Biochemist: The target is a gammaproteobacterial protein containing the C-terminal domain of translation elongation factor EFTu/EF1A: MNNQREPDVEALVTYLSTEDGGRKSAMYEGFSPNHLVRDDYLTSGRHEFLDKDVVYPGDTVRVNVWFITPGVYPNTLWVGREISVQEAGHVIGTAGITKIYNKVLEKSS

The starting binder is a nanobody: EVQLVESGGGLVQAGESLRLSCAASGSLGRIAIAGWYRQPPGKQREGVAAIFMSGRTEYAESVKGRFAISKANAKNTVYLQMNSLRPEDTAVYYCKVSTGYGNYWGQGTQVTVSS

Backbone model:
């Protein structure tokens, strides 16, 4: 099973349309863009689309995310936080965090 | 080439308000994220407020309830309403706008709050 551990977060992701500078092609299971989890830190994470099999530029979709190294940036996220989703050095969307499963990422309050 | 220009900074007394504007000289495309950052004297630049495509906003704890970010997409303009200003809000304020075509920074505007 590719998703043996829980996702790190659930997010509502809005992908920019192609006209707005987003991707030119559809996105499928396994899509692994970068996320700006800190002002100075981009990290890859795999997107699992919860409501669709294929996602197009311009879509808004619920997404589970598995970050590649969540222990490296602890206390960076909270429910309601919005972060950029990036590919090849430019923004392709934004992710609004709706749930945090991996508590290492959750900012203590 | 597209430039961001901040305006609305200046010298004010503690407790007063200022409204900062950040306007683009041309088209940026759809704003994915816009934000305000500030650099207090002798300190590193820090995030102040952000507004996202969804319309959701985010604020530093030190400014929650006092500052409000907004945008006018048709004008490619981002605003920061700063109420109940305090001397510790003294800083150069920068806007940043991110689109699918790039990241853009303004040159900064000075805000000075005297006691």
């Amino acid at each position: 099973m590719n998703n043996q551990r829980e996702p790190d977060v659930e997010a509502l992701v809005t992908y920019l349309s192609t006209e707005d500078g987003g991707r030119k092609s559809a996105m499928y299971e396994g899509f692994s863009p970068n996320h700006l989890v800190r002002d100075d830190y981009l990290t890859s994470g795999r997107h699992e689309f919860l409501d669709k099999d294929v996602v197009y530029p311009g879509d808004t979709v619920r997404v589970n995310v598995w970050f590649i190294t969540p222990g490296v940036y602890p206390n960076t996220l909270w429910v309601g936080r919005e972060i950029s989703v990036q590919e090849a050095g430019h923004v392709i969307g934004t992710a609004g965090i709706t749930k945090i499963y991996n508590k290492v990422l959750e900012k203590s309050s | 080439e597209v430039q961001l220009v901040e305006s609305g900074g200046g010298l004010v007394q503690a407790g007063e308000s200022l409204r900062l504007s950040c306007a683009a000289s041309g088209s940026l495309g759809r704003i994915a994220i816009a934000g305000w950052y500030r650099q207090p004297p002798g300190k590193q630049r820090e995030g102040v407020a952000a507004i996202f495509m969804s319309g959701r906003t985010e604020y530093a704890e030190s400014v929650k309830g006092r500052f409000a970010i907004s945008k006018a997409n048709a004008k490619n303009t981002v605003y920061l309403q700063m109420n109940s200003l305090r001397p510790e809000d003294t800083a150069v304020y920068y806007c940043k706008v991110s689109t699918g075509y790039g990241n853009y920074w303004g040159q900064g505007t000075q805000v000075t709050v005297s006691s």

Where do they meet?

Structural biologist: Mainly along the target's T14 to G21 stretch and a strand surface including R81, E82, S84, H90 and T94. All three of the nanobody's binding loops, or CDRs, take part. Numbering is sequential along each chain, not by an antibody scheme. Every structure and binding effect here is a computed estimate, not a measurement.

Biochemist: The first trial is R30N in CDR1, where arginine lies against target D20. What happens to binding?

Structural biologist: It likely goes down, so the starting nanobody remains the working design. Asparagine hydrogen-bonds to D20, and binder R56 gains a salt bridge to target E82, but apparently neither makes up for the long, positive side chain.

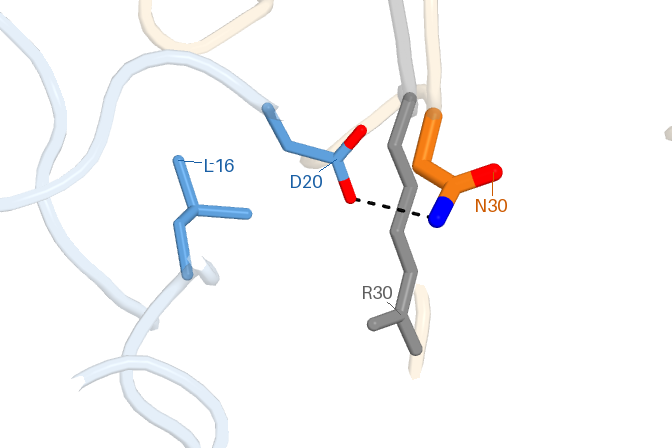
R30N beside target L16 and D20, with the old side chain gray, the new one orange and target residues blue. Throughout, dashed lines are the polar contacts of just the one model drawn; only those that persist from model to model count as bonds in the text.

Biochemist: In CDR3, S98 only grazes target V91. Is S98H an improvement?

Structural biologist: No, it's a predicted step backward. Histidine makes fuller contact with V91, so the contacts don't explain the loss.

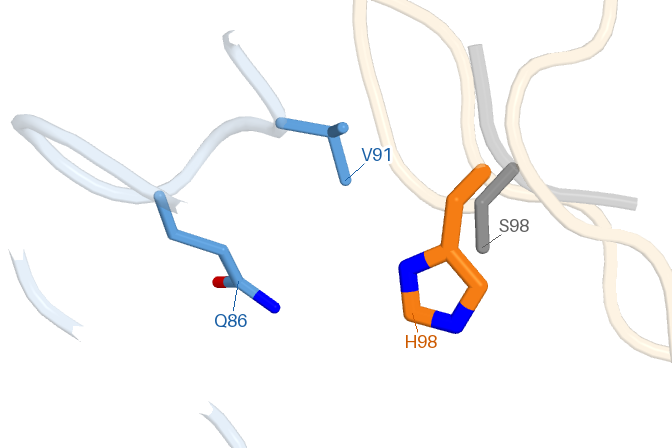
S98H with target Q86 and V91.

Biochemist: CDR2's E58 touches target W78 and forms a salt bridge with target R81. Does E58I lose or gain predicted affinity?

Structural biologist: Neither, and E58 stays. Isoleucine gives up both contacts and just brushes target E82, suggesting that the salt bridge contributes little overall.

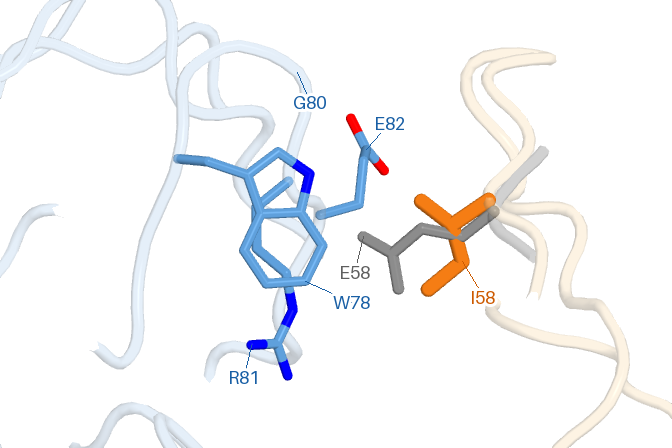
E58I with target W78, G80, R81 and E82.

Biochemist: CDR3's Y101 rests on target D20 and G21 and hydrogen-bonds to the backbone of target E19. Can Y101R out-bind the working design?

Structural biologist: No, it's predicted to fall far short, with no reliable placement on the target. A positive charge apparently can't stand in for tyrosine, even beside this acidic loop.

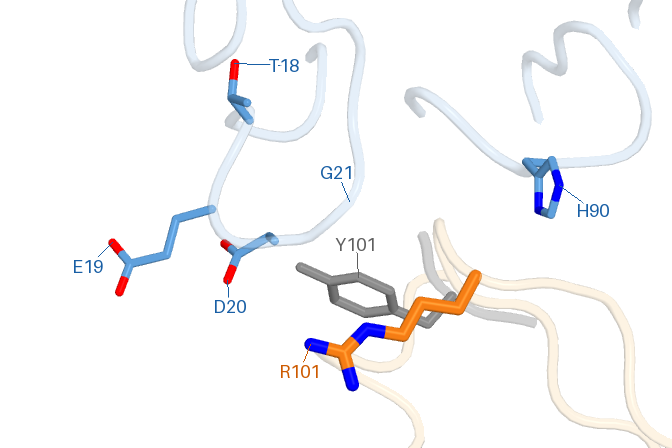
Y101R with target T18 to G21 and H90.

Biochemist: R30W replaces the arginine beside target D20 with tryptophan. How does binding respond?

Structural biologist: It likely drops sharply, and the binding geometry becomes uncertain. A bulky, neutral ring may be a poor partner for aspartate.

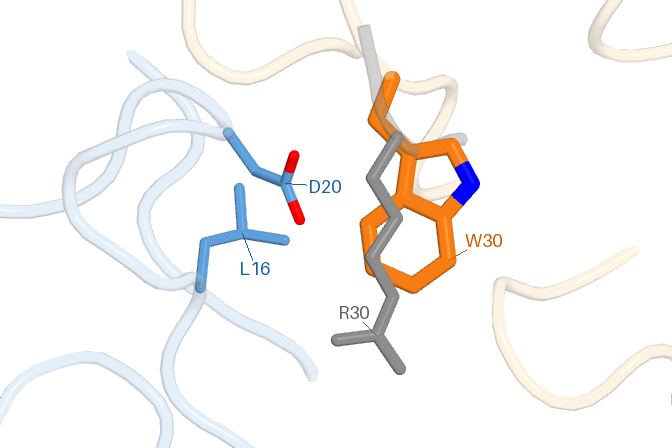
R30W with target L16 and D20.

Biochemist: F52 in CDR2 leans on target E82. Does F52H improve on the working design?

Structural biologist: No, it's a step back in the prediction. Histidine keeps that contact, and binder R56 also reaches E82. The position may prefer a larger, less polar ring.

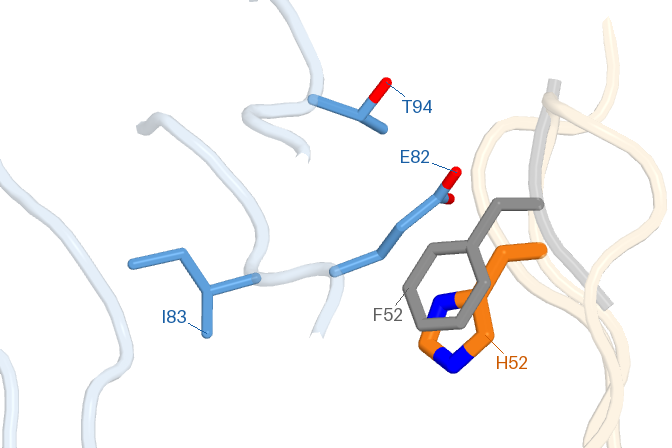
F52H with target E82, I83 and T94.

Biochemist: R30Y puts tyrosine where arginine meets target D20. Is affinity expected to rise or fall?

Structural biologist: It's expected to fall steeply, and no trustworthy complex emerges. As with tryptophan, trading a flexible cation for a rigid ring is the plausible cause.

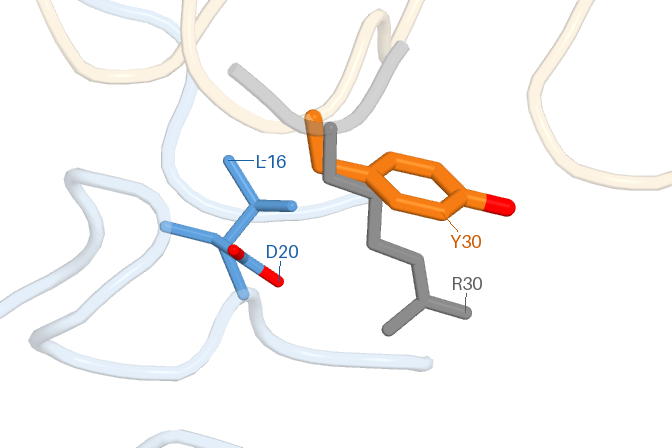
R30Y with target L16 and D20.

Biochemist: CDR1's I33 contacts target S84 and T94. Can I33S beat the working design?

Structural biologist: No, it's a predicted tie, so I33 stays. Serine makes no lasting contact, but the backbone of binder M53 gains a hydrogen bond to target E82, which may compensate.

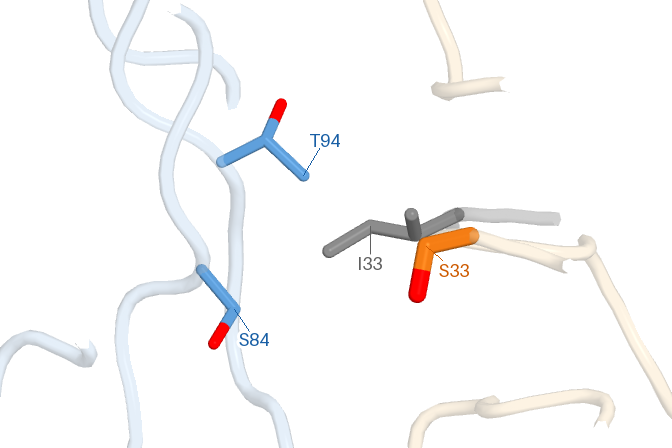
I33S with target S84 and T94.

Biochemist: Next door, binder A32 sits against target L16. What does A32S do to binding?

Structural biologist: It likely weakens it greatly, leaving no dependable pose. The added hydroxyl may be hard to accommodate against leucine, which offers no side-chain hydrogen bond.

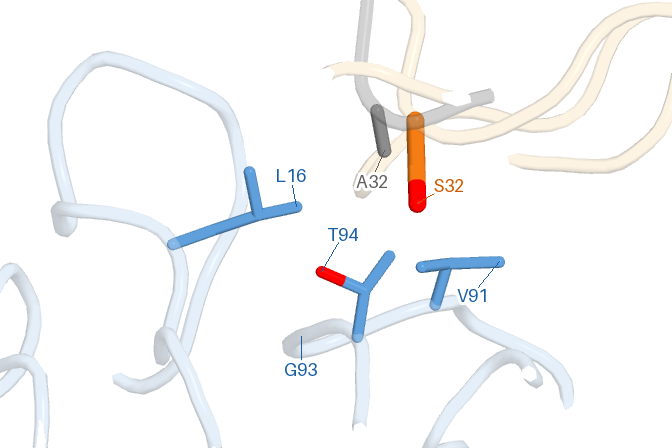
A32S with target L16, V91, G93 and T94.

Biochemist: Y101N shortens the side chain lying along target E19 to G21. Is that an improvement?

Structural biologist: No, it's a large predicted setback, and the interface can't be placed with confidence. Asparagine can form hydrogen bonds, but probably lacks tyrosine's reach and broad face.

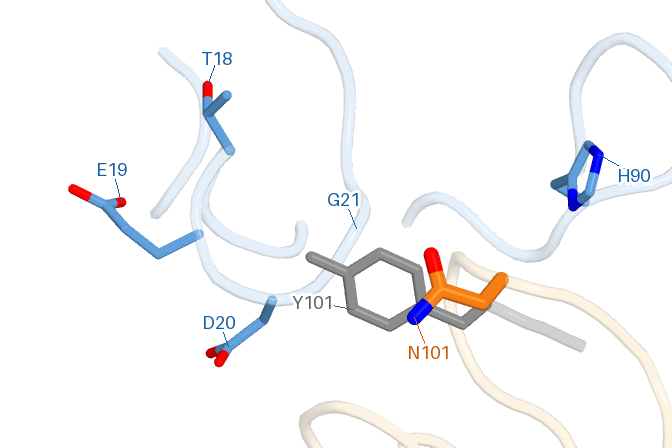
Y101N with target T18 to G21 and H90.

Biochemist: N103 in CDR3 has no persistent contact with the target. Does N103D lose or gain modelled affinity?

Structural biologist: It's predicted to gain, and N103D enters the working design. Aspartate makes no persistent contact either, so the contacts leave this gain unexplained.

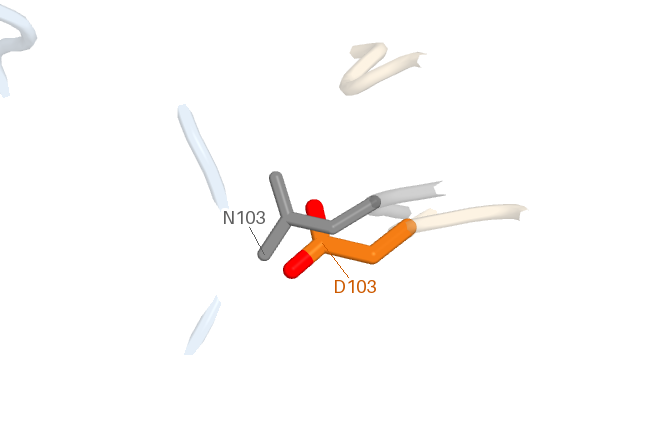
N103D, with no target residue near enough to draw.

Biochemist: Binder Y101 now hydrogen-bonds to the backbones of target E19 and G21, still resting on D20 and G21. Can Y101L out-bind this new working design?

Structural biologist: No, it's computed to fall well short, without a credible pose. Hydrophobic bulk alone seems insufficient, though these replacements don't separate the value of tyrosine's ring from that of its hydroxyl.

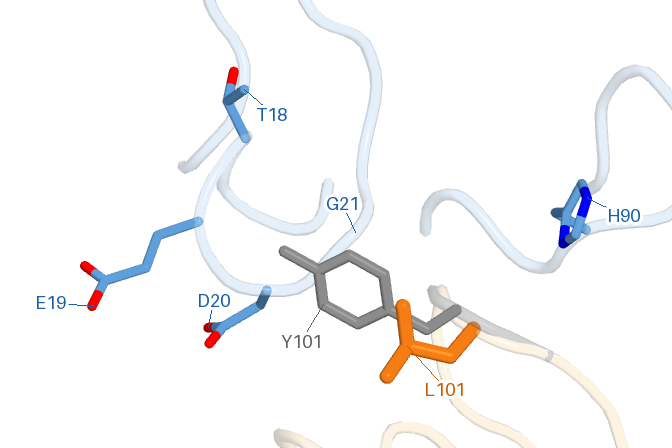
Y101L with target T18 to G21 and H90.

Biochemist: With N103D in place, R30Y again removes the arginine touching target D20. What happens to binding?

Structural biologist: It likely plunges, and the pose is again uncertain. The CDR3 replacement doesn't seem to make a ring here any more acceptable.

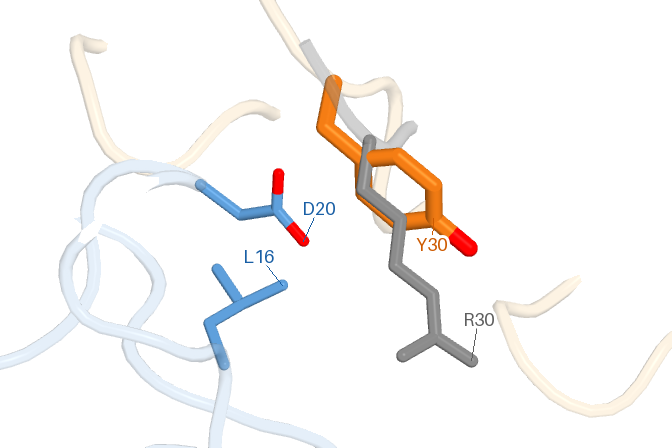
R30Y in the N103D design, with target L16 and D20.

Biochemist: CDR2's R56 touches target G80 and hydrogen-bonds to its backbone. Is R56V an improvement?

Structural biologist: Yes, a large predicted improvement, and it's carried forward. Valine settles against target E82, while binder G100 gains a backbone-to-backbone hydrogen bond with target D20. A compact side chain may let the whole nanobody seat better, and it removes a positive charge near target R81.

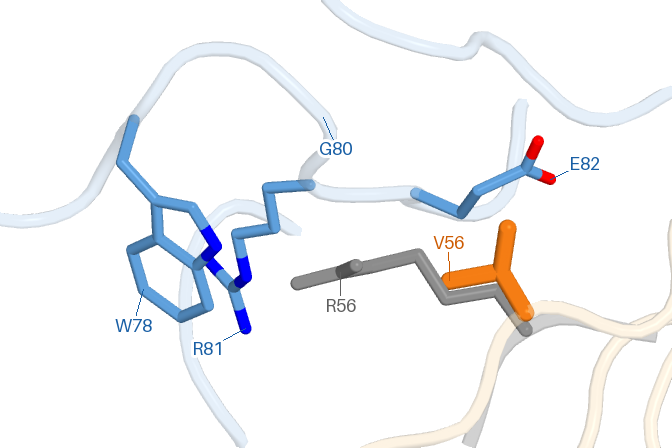
R56V with target W78, G80, R81 and E82.

Biochemist: Nearby, binder S54 hydrogen-bonds to target E82. Does S54V cost or add predicted affinity?

Structural biologist: It adds affinity in the prediction and joins the working design. Valine trades the hydrogen bond for packing against E82, while binder F52 picks up target T94 and binder M53 picks up target G93. Glutamate has a nonpolar stem, and a snug fit around it may be worth more than a bond that water can also supply.

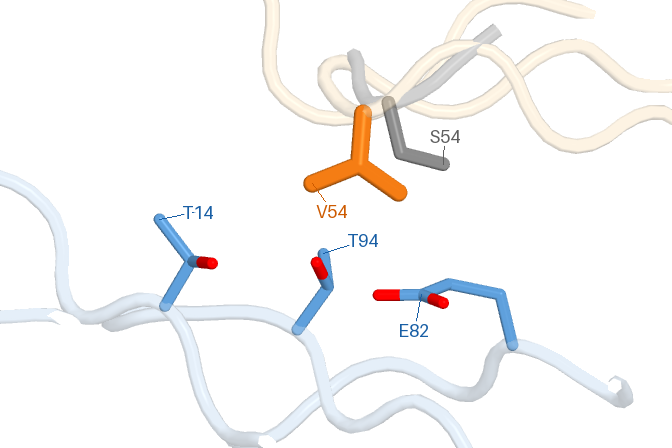
S54V with target T14, E82 and T94.

Biochemist: CDR2's M53 now spans target T14, L16, G93 and T94. Can M53N outdo the working design?

Structural biologist: No, it's predicted to trail by a wide margin. Asparagine holds none of those contacts, probably being too short and polar to fill the patch as methionine does.

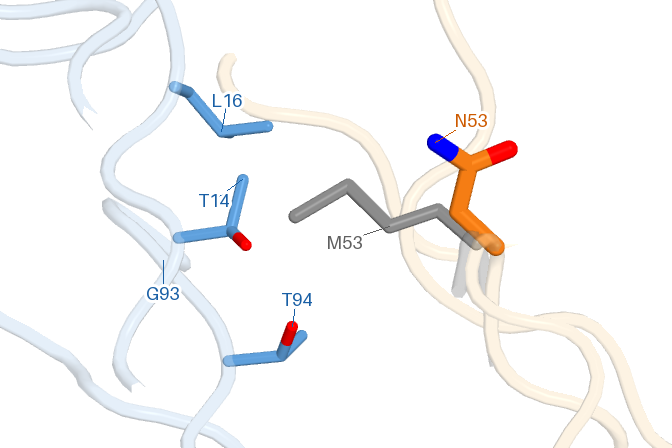
M53N with target T14, L16, G93 and T94.

Biochemist: Binder I33 now touches target S84. What happens to binding with I33V?

Structural biologist: It likely stays put, and I33 is retained. Valine loses steady contact, while binder A32 gains contact with target V91. Together with I33S, this suggests that isoleucine's contacts are dispensable.

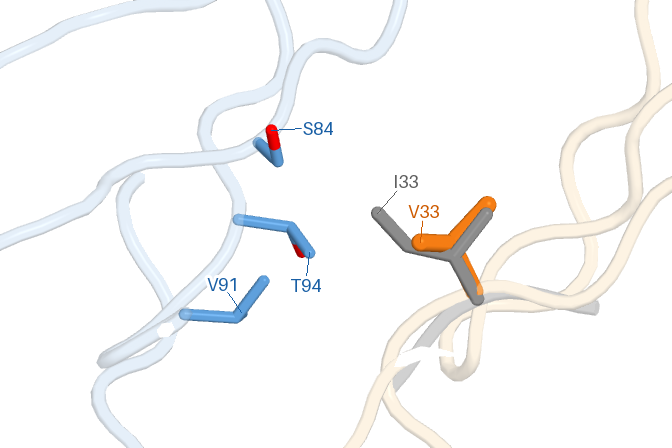
I33V with target S84, V91 and T94.

Biochemist: Binder F52 now covers target E82, I83 and T94. Is F52T a step forward?

Structural biologist: No, it's modelled as a long step backward. Threonine retains only E82, and binder V54 loses its own contact with that residue. The ring probably both covers the strands and helps position its neighbor.

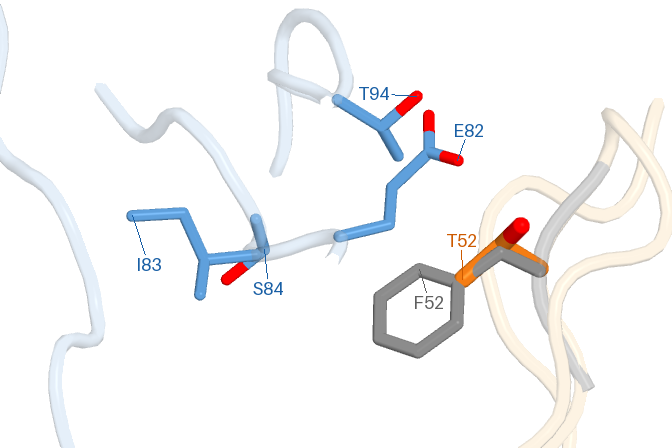
F52T with target E82, I83, S84 and T94.

Biochemist: R30K substitutes lysine for the arginine against target D20. Is predicted affinity gained or lost?

Structural biologist: Neither, so R30 stays. Lysine touches target L16 and D20, and binder I33 regains target T94. Meanwhile, binder G100 loses its backbone bond to D20, and binder Y101 its packing against target E19. Only lysine matches arginine among the replacements here, which points to a need for a long, positive side chain.

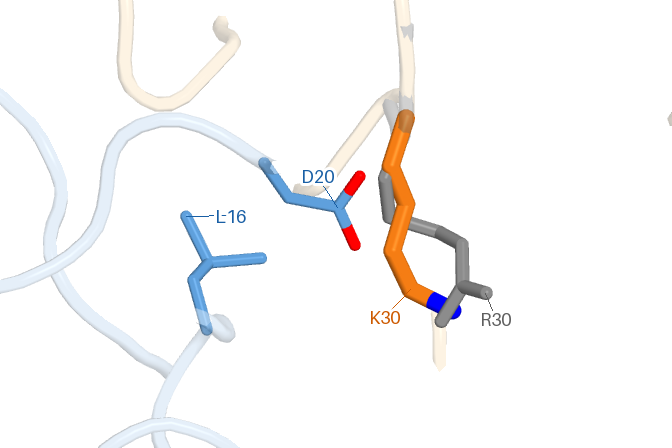
R30K with target L16 and D20.

Biochemist: Which design comes out best overall?

Structural biologist: The S54V/R56V/N103D variant, which has a confidently modelled interface and is predicted to bind far better than the start: EVQLVESGGGLVQAGESLRLSCAASGSLGRIAIAGWYRQPPGKQREGVAAIFMVGVTEYAESVKGRFAISKANAKNTVYLQMNSLRPEDTAVYYCKVSTGYGDYWGQGTQVTVSS

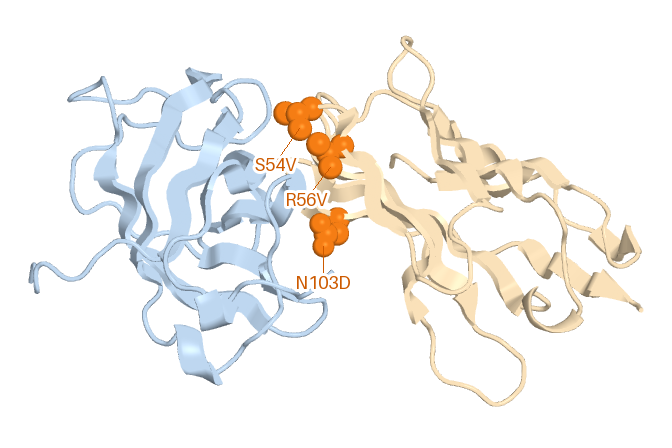
The final complex, with the target pale blue, the binder pale orange and the S54V/R56V/N103D side chains as orange spheres.

Biochemist: So what does this target want from a binder?

Structural biologist: The predictions favor nonpolar CDR2 side chains against its strands: phenylalanine at binder position 52, methionine at 53, and compact valines at 54 and 56 beside target E82. Along the target's L16 to G21 loop, they favor alanine at binder position 32, arginine or lysine at 30, and tyrosine at 101, with binder G100 supplying backbone hydrogen bonds. Aspartate is preferred to asparagine at 103, for no visible reason, while 33 and 58 tolerate the replacements tried.

They argue against smaller, polar residues at 52 or 53, serine at 32, neutral and especially aromatic residues at 30, histidine at 98, and giving up the tyrosine at 101.